Reshaping a nanobody against a HicA family toxin

The target is a type II toxin-antitoxin system HicA family toxin from Candidatus Daviesbacteria: MPKIYTPKQVLSKFKKLGFVEDRQSGSHKILFHPQTQARAVIPVHIKELPKGTFAAILRESKITKKEFERV

The starting nanobody, numbered sequentially along its chain: EVQLVESGGGTVQPGGSLRLSCEVSGTDDEINAMGWDRQAPGKQRELVATIPVYIPINYADSVKGRFAISRDKDKNTVYLEMNNLKPEDTAVYYCDVILYDPEDDEAHHSWGQGTQVTVSS

The two are predicted to dock like this:
């Protein structure tokens, strides 16, 4: 079953993983993990994240899909 | 509201050991990560070790094999066992927690007041 996430779902899960929202205007929100210093840049003007975009978000934030799905 | 109570710092000779602890109280928020940072004089604060709930334990390269982080979930307490201490480990060590408030869907980062660790002859 393909797993398609919305920006809102991804933002909420990253906050549960400990990412804190850093303010940014425009089409993206930037989250930052204060302990690991990793960043997550999430497009918010799109209804569903393409799988390639979602994979890039996980890679940049250093969060595995398994970790993401635990929250 | 949230309180972080650190203990276990002190002065030891090179090769010595210390055990730091930090107890988190005064909050109903979820504790989604705990850890330790340190700051030596004239240096930037650096991560030492983290024990997040959903992410693996991580250590700074400089402490791997010498330090061990652990958590007592029943007491919301994090520990740092520091062995084979070196003068380079001299710093103020800060308890470091990330809390998640489900009502606001917000994560918050909090630090303790710090505890001094000094490694010298």

All structures and binding outcomes here are computed rather than measured.

Q: Is G35R+I55V in the nanobody expected to enhance or reduce affinity?

A: Expected to reduce it sharply, so the starting design stays. G35 in CDR1 only grazes target Q35, while I55 in CDR2 rests against target I63. The variant has no reliable pose. Arginine may crowd the site, or valine may be too short.

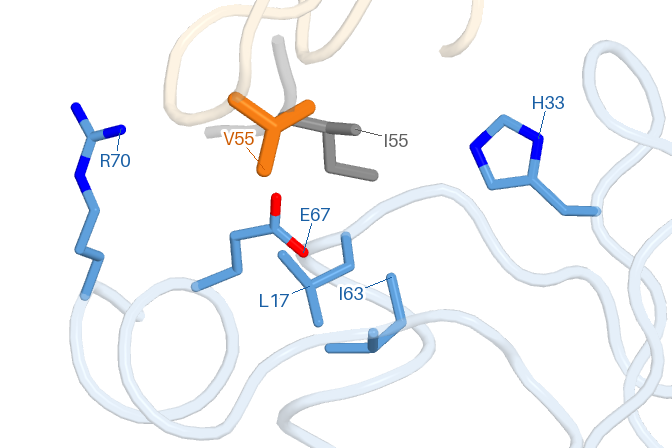
I55V laid onto the earlier pose near target L17, I63 and E67, with the old side chain gray, the new one orange and target residues blue. Dashes in these pictures mark polar contacts in a single prediction; the text goes by what most predictions agree on, which may be fewer bonds.

Q: How would you characterise the impact of H108Y on the bound state?

A: It is predicted to be stabilised, and the swap is kept. H108 in CDR3 has no lasting contact, and tyrosine just brushes target V20. Its neighbour A107 now settles against target K15 and V20, so the benefit may come from how the loop sits.

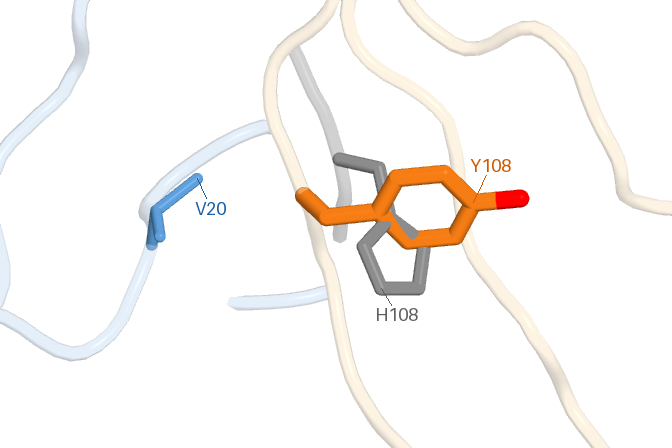
H108Y beside target V20.

Q: What would you expect P52R+H109F to do to binding strength?

A: Probably weaken it, so both are dropped. P52 in CDR2 makes no regular contact, whereas H109 in CDR3 lies against target P34. The variant cannot be placed with confidence, leaving it unclear which swap is responsible.

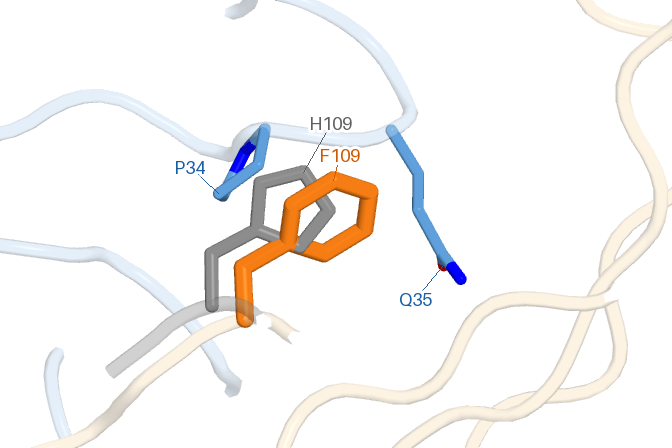
H109F near target P34 and Q35.

Q: Does A107Y reduce the binder's affinity?

A: Yes, predicted affinity falls steeply. The small alanine fits against target K15 and V20, and with tyrosine no dependable pose emerges. There is probably too little room here for a ring.

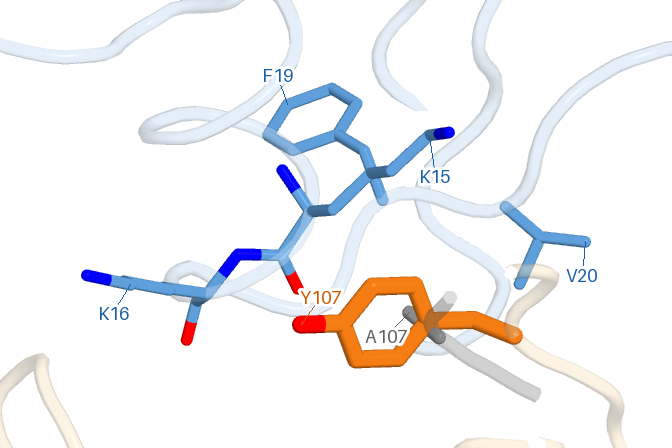
A107Y near target K15, K16, F19 and V20.

Q: Does the P52R+P56S variant bind less well than the best design so far?

A: No, it is predicted to bind better, and both swaps carry forward. R52 reaches target H33 and T36, which proline did not, while S56 gives up proline's faint touch on target E67. Binder T50 now hydrogen-bonds to target Q35, and binder I55 and I98 meet target L17 and H33 respectively. Binder Y54 loses target R70, and D96 loses its backbone bond to target Q35. Arginine's reach and a more flexible CDR2 could both help, but neither swap is isolated.

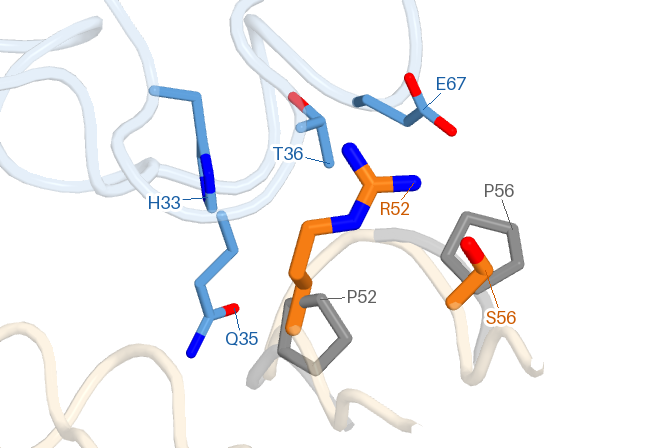
P52R+P56S with target H33, Q35, T36 and E67.

Q: Does N32L retain, exceed or fall short of the binding of the best design so far?

A: It exceeds it in the model and is adopted. This CDR1 position trades a hydrogen bond to the backbone of target K16 for packing against K16 and G18. Binder Y54 regains target R70, and A107 leaves target K15 and meets G18. Leucine plausibly suits the nonpolar stem of the lysine and the surface left open by glycine.

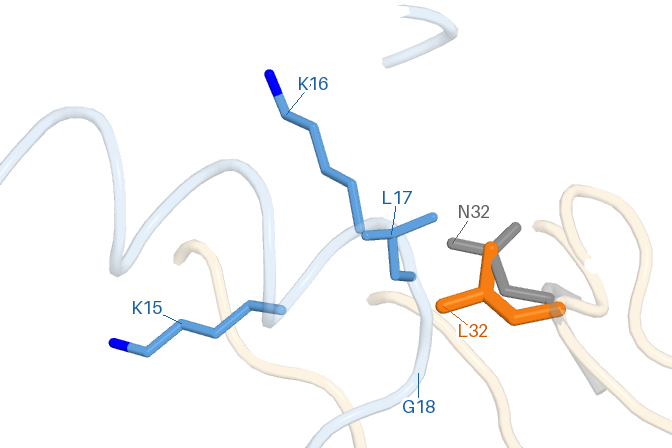
N32L beside target K15, K16, L17 and G18.

Q: Is D96E+Y108L expected to enhance or reduce affinity?

A: Expected to reduce it greatly. In CDR3, the longer E96 still touches target Q35 but loses aspartate's hydrogen bond, and L108 loses the light contact with target V20. Binder Y54 and I98 also let go of target R70 and H33. The missing bond is a plausible cause, though both swaps may contribute.

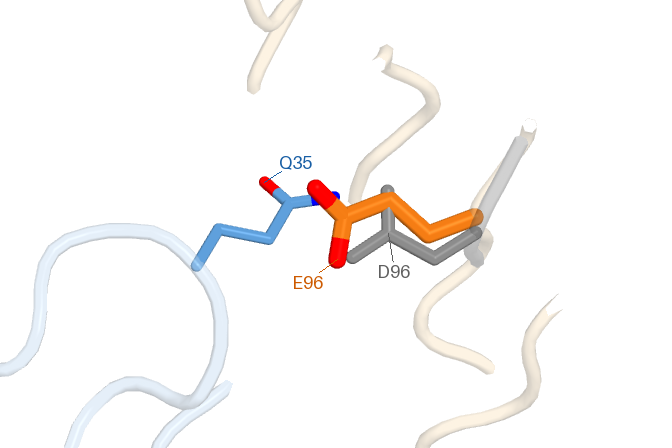
D96E next to target Q35.

Q: How does I55Y+A107L affect the bound state?

A: It is strongly destabilised in the model, and the nanobody docks differently. I55 lies against target L17, I63 and E67, but Y55 meets target H28, V41 and P43, hydrogen-bonding to the V41 backbone. Binder position 107 moves from target G18 to A56 and R59. One or both larger side chains probably cannot fit the original site.

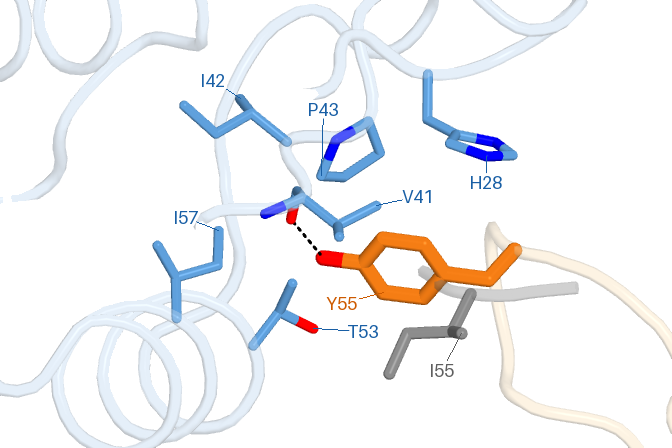
I55Y, with the old binder laid onto the new pose, near target H28, V41 and P43.

Q: What would you expect Y54W+Y100D to do to binding strength?

A: Probably weaken it considerably, with no trustworthy pose remaining. Y54 in CDR2 covers target L17, R70 and V71 and bonds to R70 through a backbone hydrogen bond. Y100 in CDR3 lies along target K15 and K16. Tryptophan may be too broad, and aspartate, although opposite in charge to the lysines, cannot cover their stems as a ring does.

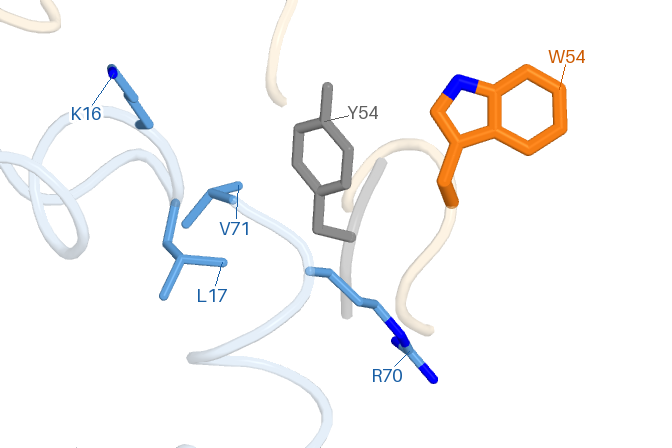
Y54W laid onto the earlier pose near target K16, L17, R70 and V71.

Q: Does L32F+Y108F reduce affinity?

A: Yes, computed affinity drops heavily, and the docking becomes uncertain. L32 fits against target K16 and G18, where a rigid ring may be too bulky. Y108 only skims target V20, but the loss of its hydroxyl could also matter.

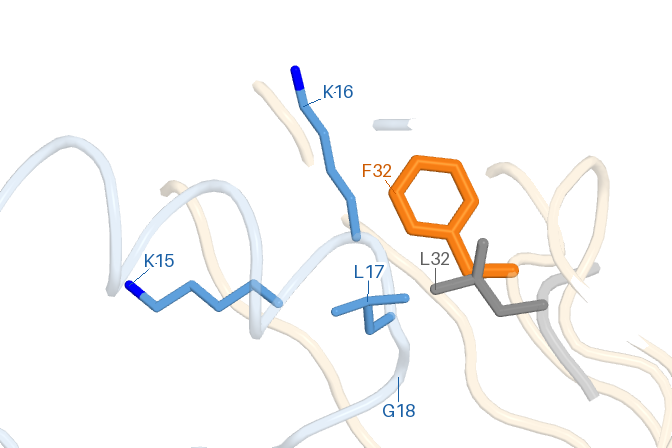
L32F beside target K15, K16, L17 and G18.

Q: Does the T50S+V97N variant bind less well than the best design so far?

A: Yes, it is predicted to bind less well. S50 in CDR2 keeps the hydrogen bond to target Q35, and N97 in CDR3 grazes that residue as valine did. Binder D96 adds a backbone bond to it, but Y54 slips off target L17 and R70. The two branched side chains may help support the loops.

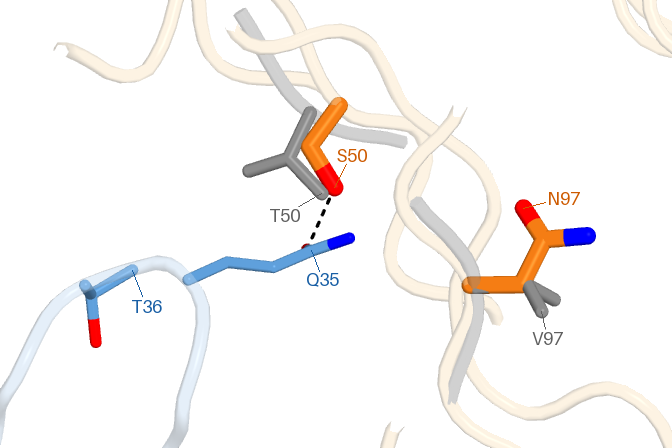
T50S+V97N near target Q35 and T36.

Q: Does R52Y+Y100R retain, exceed or fall short of the best design so far?

A: It falls far short in the prediction, without a convincing pose. R52 lies against target H33 and T36, where tyrosine would be stiffer and wider. R100 would put a positive charge where the ring meets target K15 and K16. Either change could be costly.

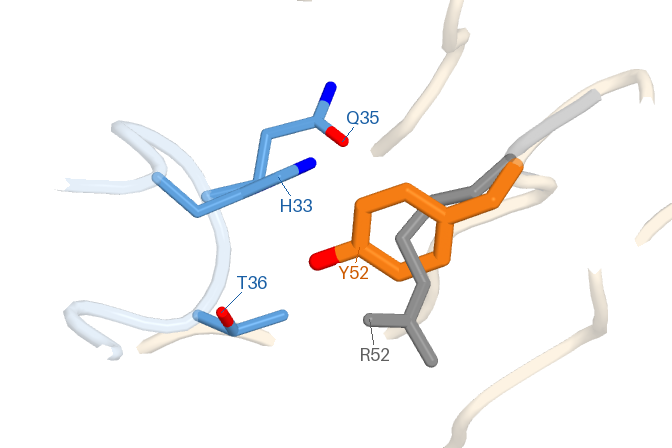
R52Y laid onto the earlier pose near target H33, Q35 and T36.

Q: Is H109F alone expected to enhance or reduce affinity?

A: Expected to reduce it. Phenylalanine touches target P34 as histidine does, and binder T50 gains packing with target Q35, but Y54 loses target R70. The local contacts do not explain the decline. It does suggest that H109F contributed to the earlier setback alongside P52R.

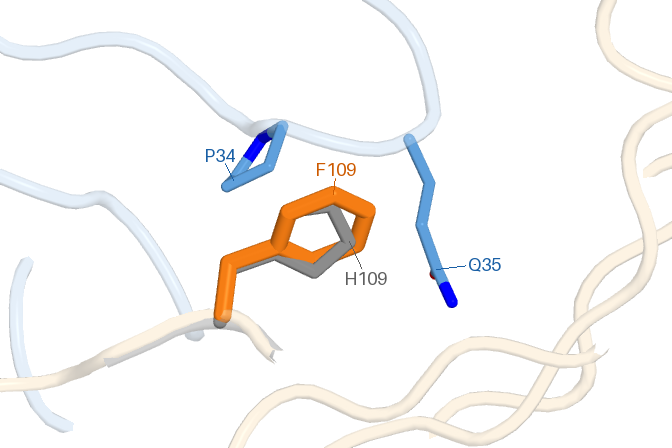
H109F beside target P34 and Q35.

Q: What is the impact of Y54V+D96T on the bound state?

A: It is predicted to be badly destabilised, with no clear pose. Valine probably cannot span target L17, R70 and V71 as tyrosine does, and threonine may miss aspartate's hydrogen bond to target Q35. Their separate costs are unknown.

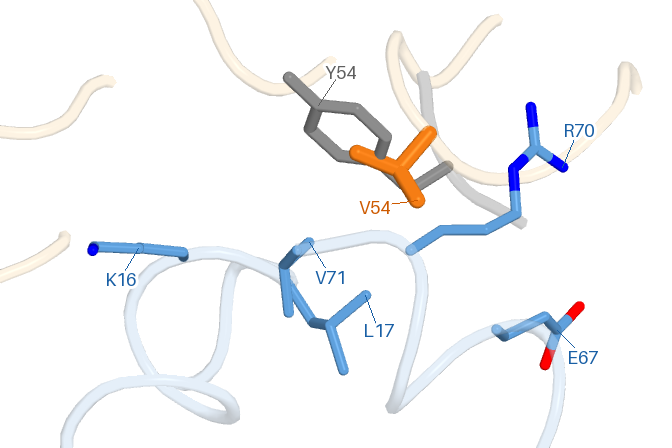
Y54V near target L17, E67, R70 and V71.

Q: What would you expect T50N+I55N to do to binding strength?

A: Probably weaken it a great deal, and the model finds no secure placement. T50 hydrogen-bonds to target Q35, and asparagine would offer different geometry. I55 nestles against target L17, I63 and E67, a largely greasy patch likely to suit a polar amide poorly.

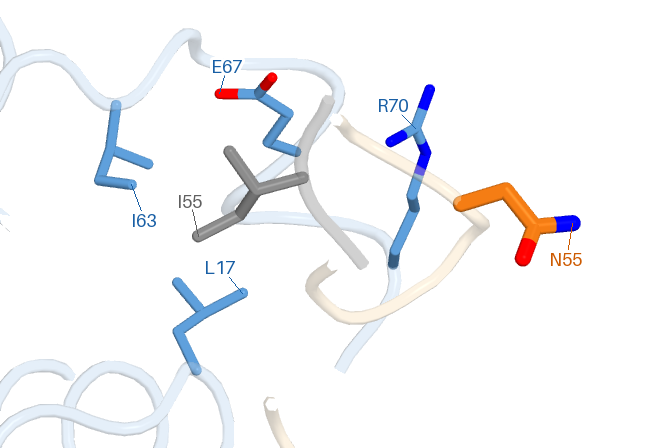
I55N laid onto the earlier pose near target L17, I63, E67 and R70.

Q: Does I57T+N58K reduce affinity?

A: No, predicted affinity rises, and both CDR2 swaps are kept. Position 57 has no persistent contact before or after, and position 58 merely brushes target T36 either way. Nearby, binder S56 gains a backbone hydrogen bond to target E67. The effect is probably indirect, through loop shape, and cannot be assigned to one swap.

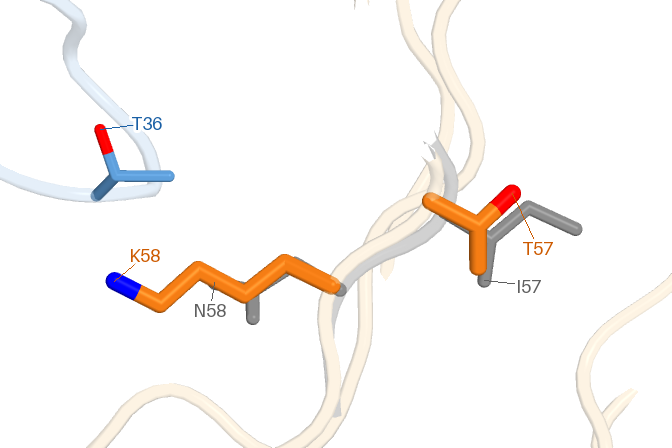
I57T+N58K near target T36.

Q: Does the T50F+R52T variant bind less well than the best design so far?

A: Yes, far less well by prediction, and its pose is unresolved. Phenylalanine adds bulk and removes the hydroxyl with which T50 can bond to target Q35. Threonine is much shorter than R52, which now lightly touches target H33, Q35 and T36.

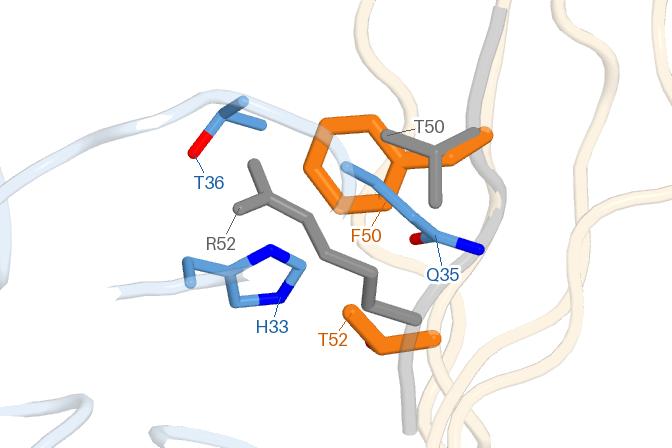
T50F+R52T laid onto the earlier pose near target H33, Q35 and T36.

Q: Does R52Y alone retain, exceed or fall short of the best design so far?

A: Its computed binding falls far short, with no credible pose. Although R52 only skirts target H33, Q35 and T36, this one swap is enough to upset the complex. Proline was tolerated here earlier, so crowding by the ring seems likelier than a strict need for arginine.

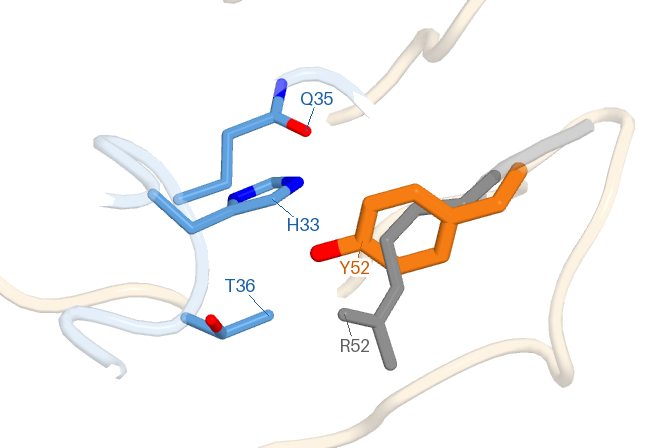
R52Y laid onto the earlier pose beside target H33, Q35 and T36.

Q: Is I55G expected to enhance or reduce affinity?

A: Expected to reduce it drastically, leaving no well-defined complex. Glycine removes the side chain that meets target L17, I63 and E67, and may loosen the loop. Together with the paired valine, tyrosine and asparagine variants, this suggests a site that needs a nonpolar group of about isoleucine's size.

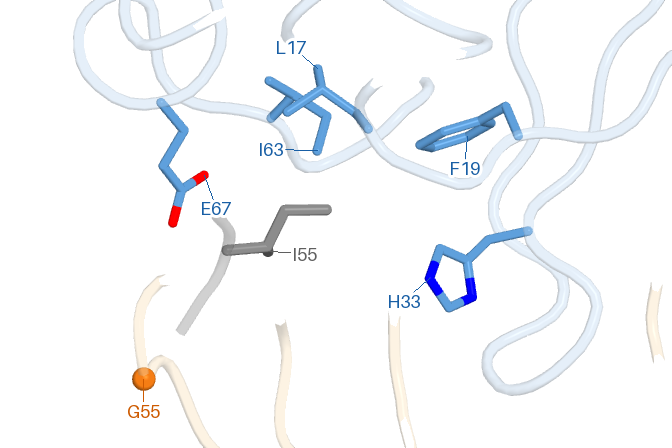
I55G laid onto the earlier pose near target L17, F19, H33, I63 and E67.

The best design overall carries N32L+P52R+P56S+I57T+N58K+H108Y. It has a confidently modelled interface and is predicted to bind far better than the start: EVQLVESGGGTVQPGGSLRLSCEVSGTDDEILAMGWDRQAPGKQRELVATIRVYISTKYADSVKGRFAISRDKDKNTVYLEMNNLKPEDTAVYYCDVILYDPEDDEAYHSWGQGTQVTVSS

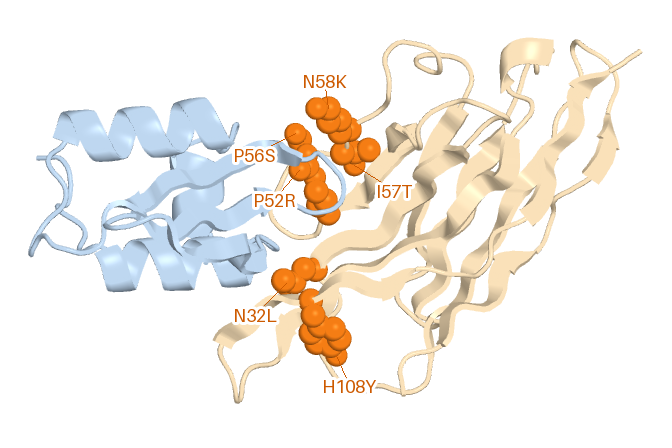
The final complex, with the target pale blue, the binder pale orange and side chains that differ from the start as orange spheres.

So what does this target want? The predictions favor nonpolar cover around target L17, I63, R70 and V71, supplied by binder Y54 and I55, with backbone hydrogen bonds from binder Y54 to target R70 and from S56 to target E67. At target Q35 they favor short hydrogen-bonding partners, binder T50 and D96, with binder I98 and framework L47 packing alongside and H109 against target P34.

Around target K15, K16 and G18, the favored binder has leucine at 32, tyrosine at 100 and a small alanine at 107. Binder D105 hydrogen-bonds to target S12, and E106 forms a salt bridge with target K15 despite sitting near the like-charged E21, though neither position is varied. Binder Y108 and the 57/58 pair seem to help indirectly.

The clearest things to avoid, judging by single swaps, are tyrosine at binder position 52 or 107, glycine at 55 and phenylalanine at 109. Paired swaps also caution against replacing binder T50, Y54, D96 or Y100, or putting a ring at 32. Overall, the predictions favor keeping the close-fitting side chains and adjusting the loop residues around them.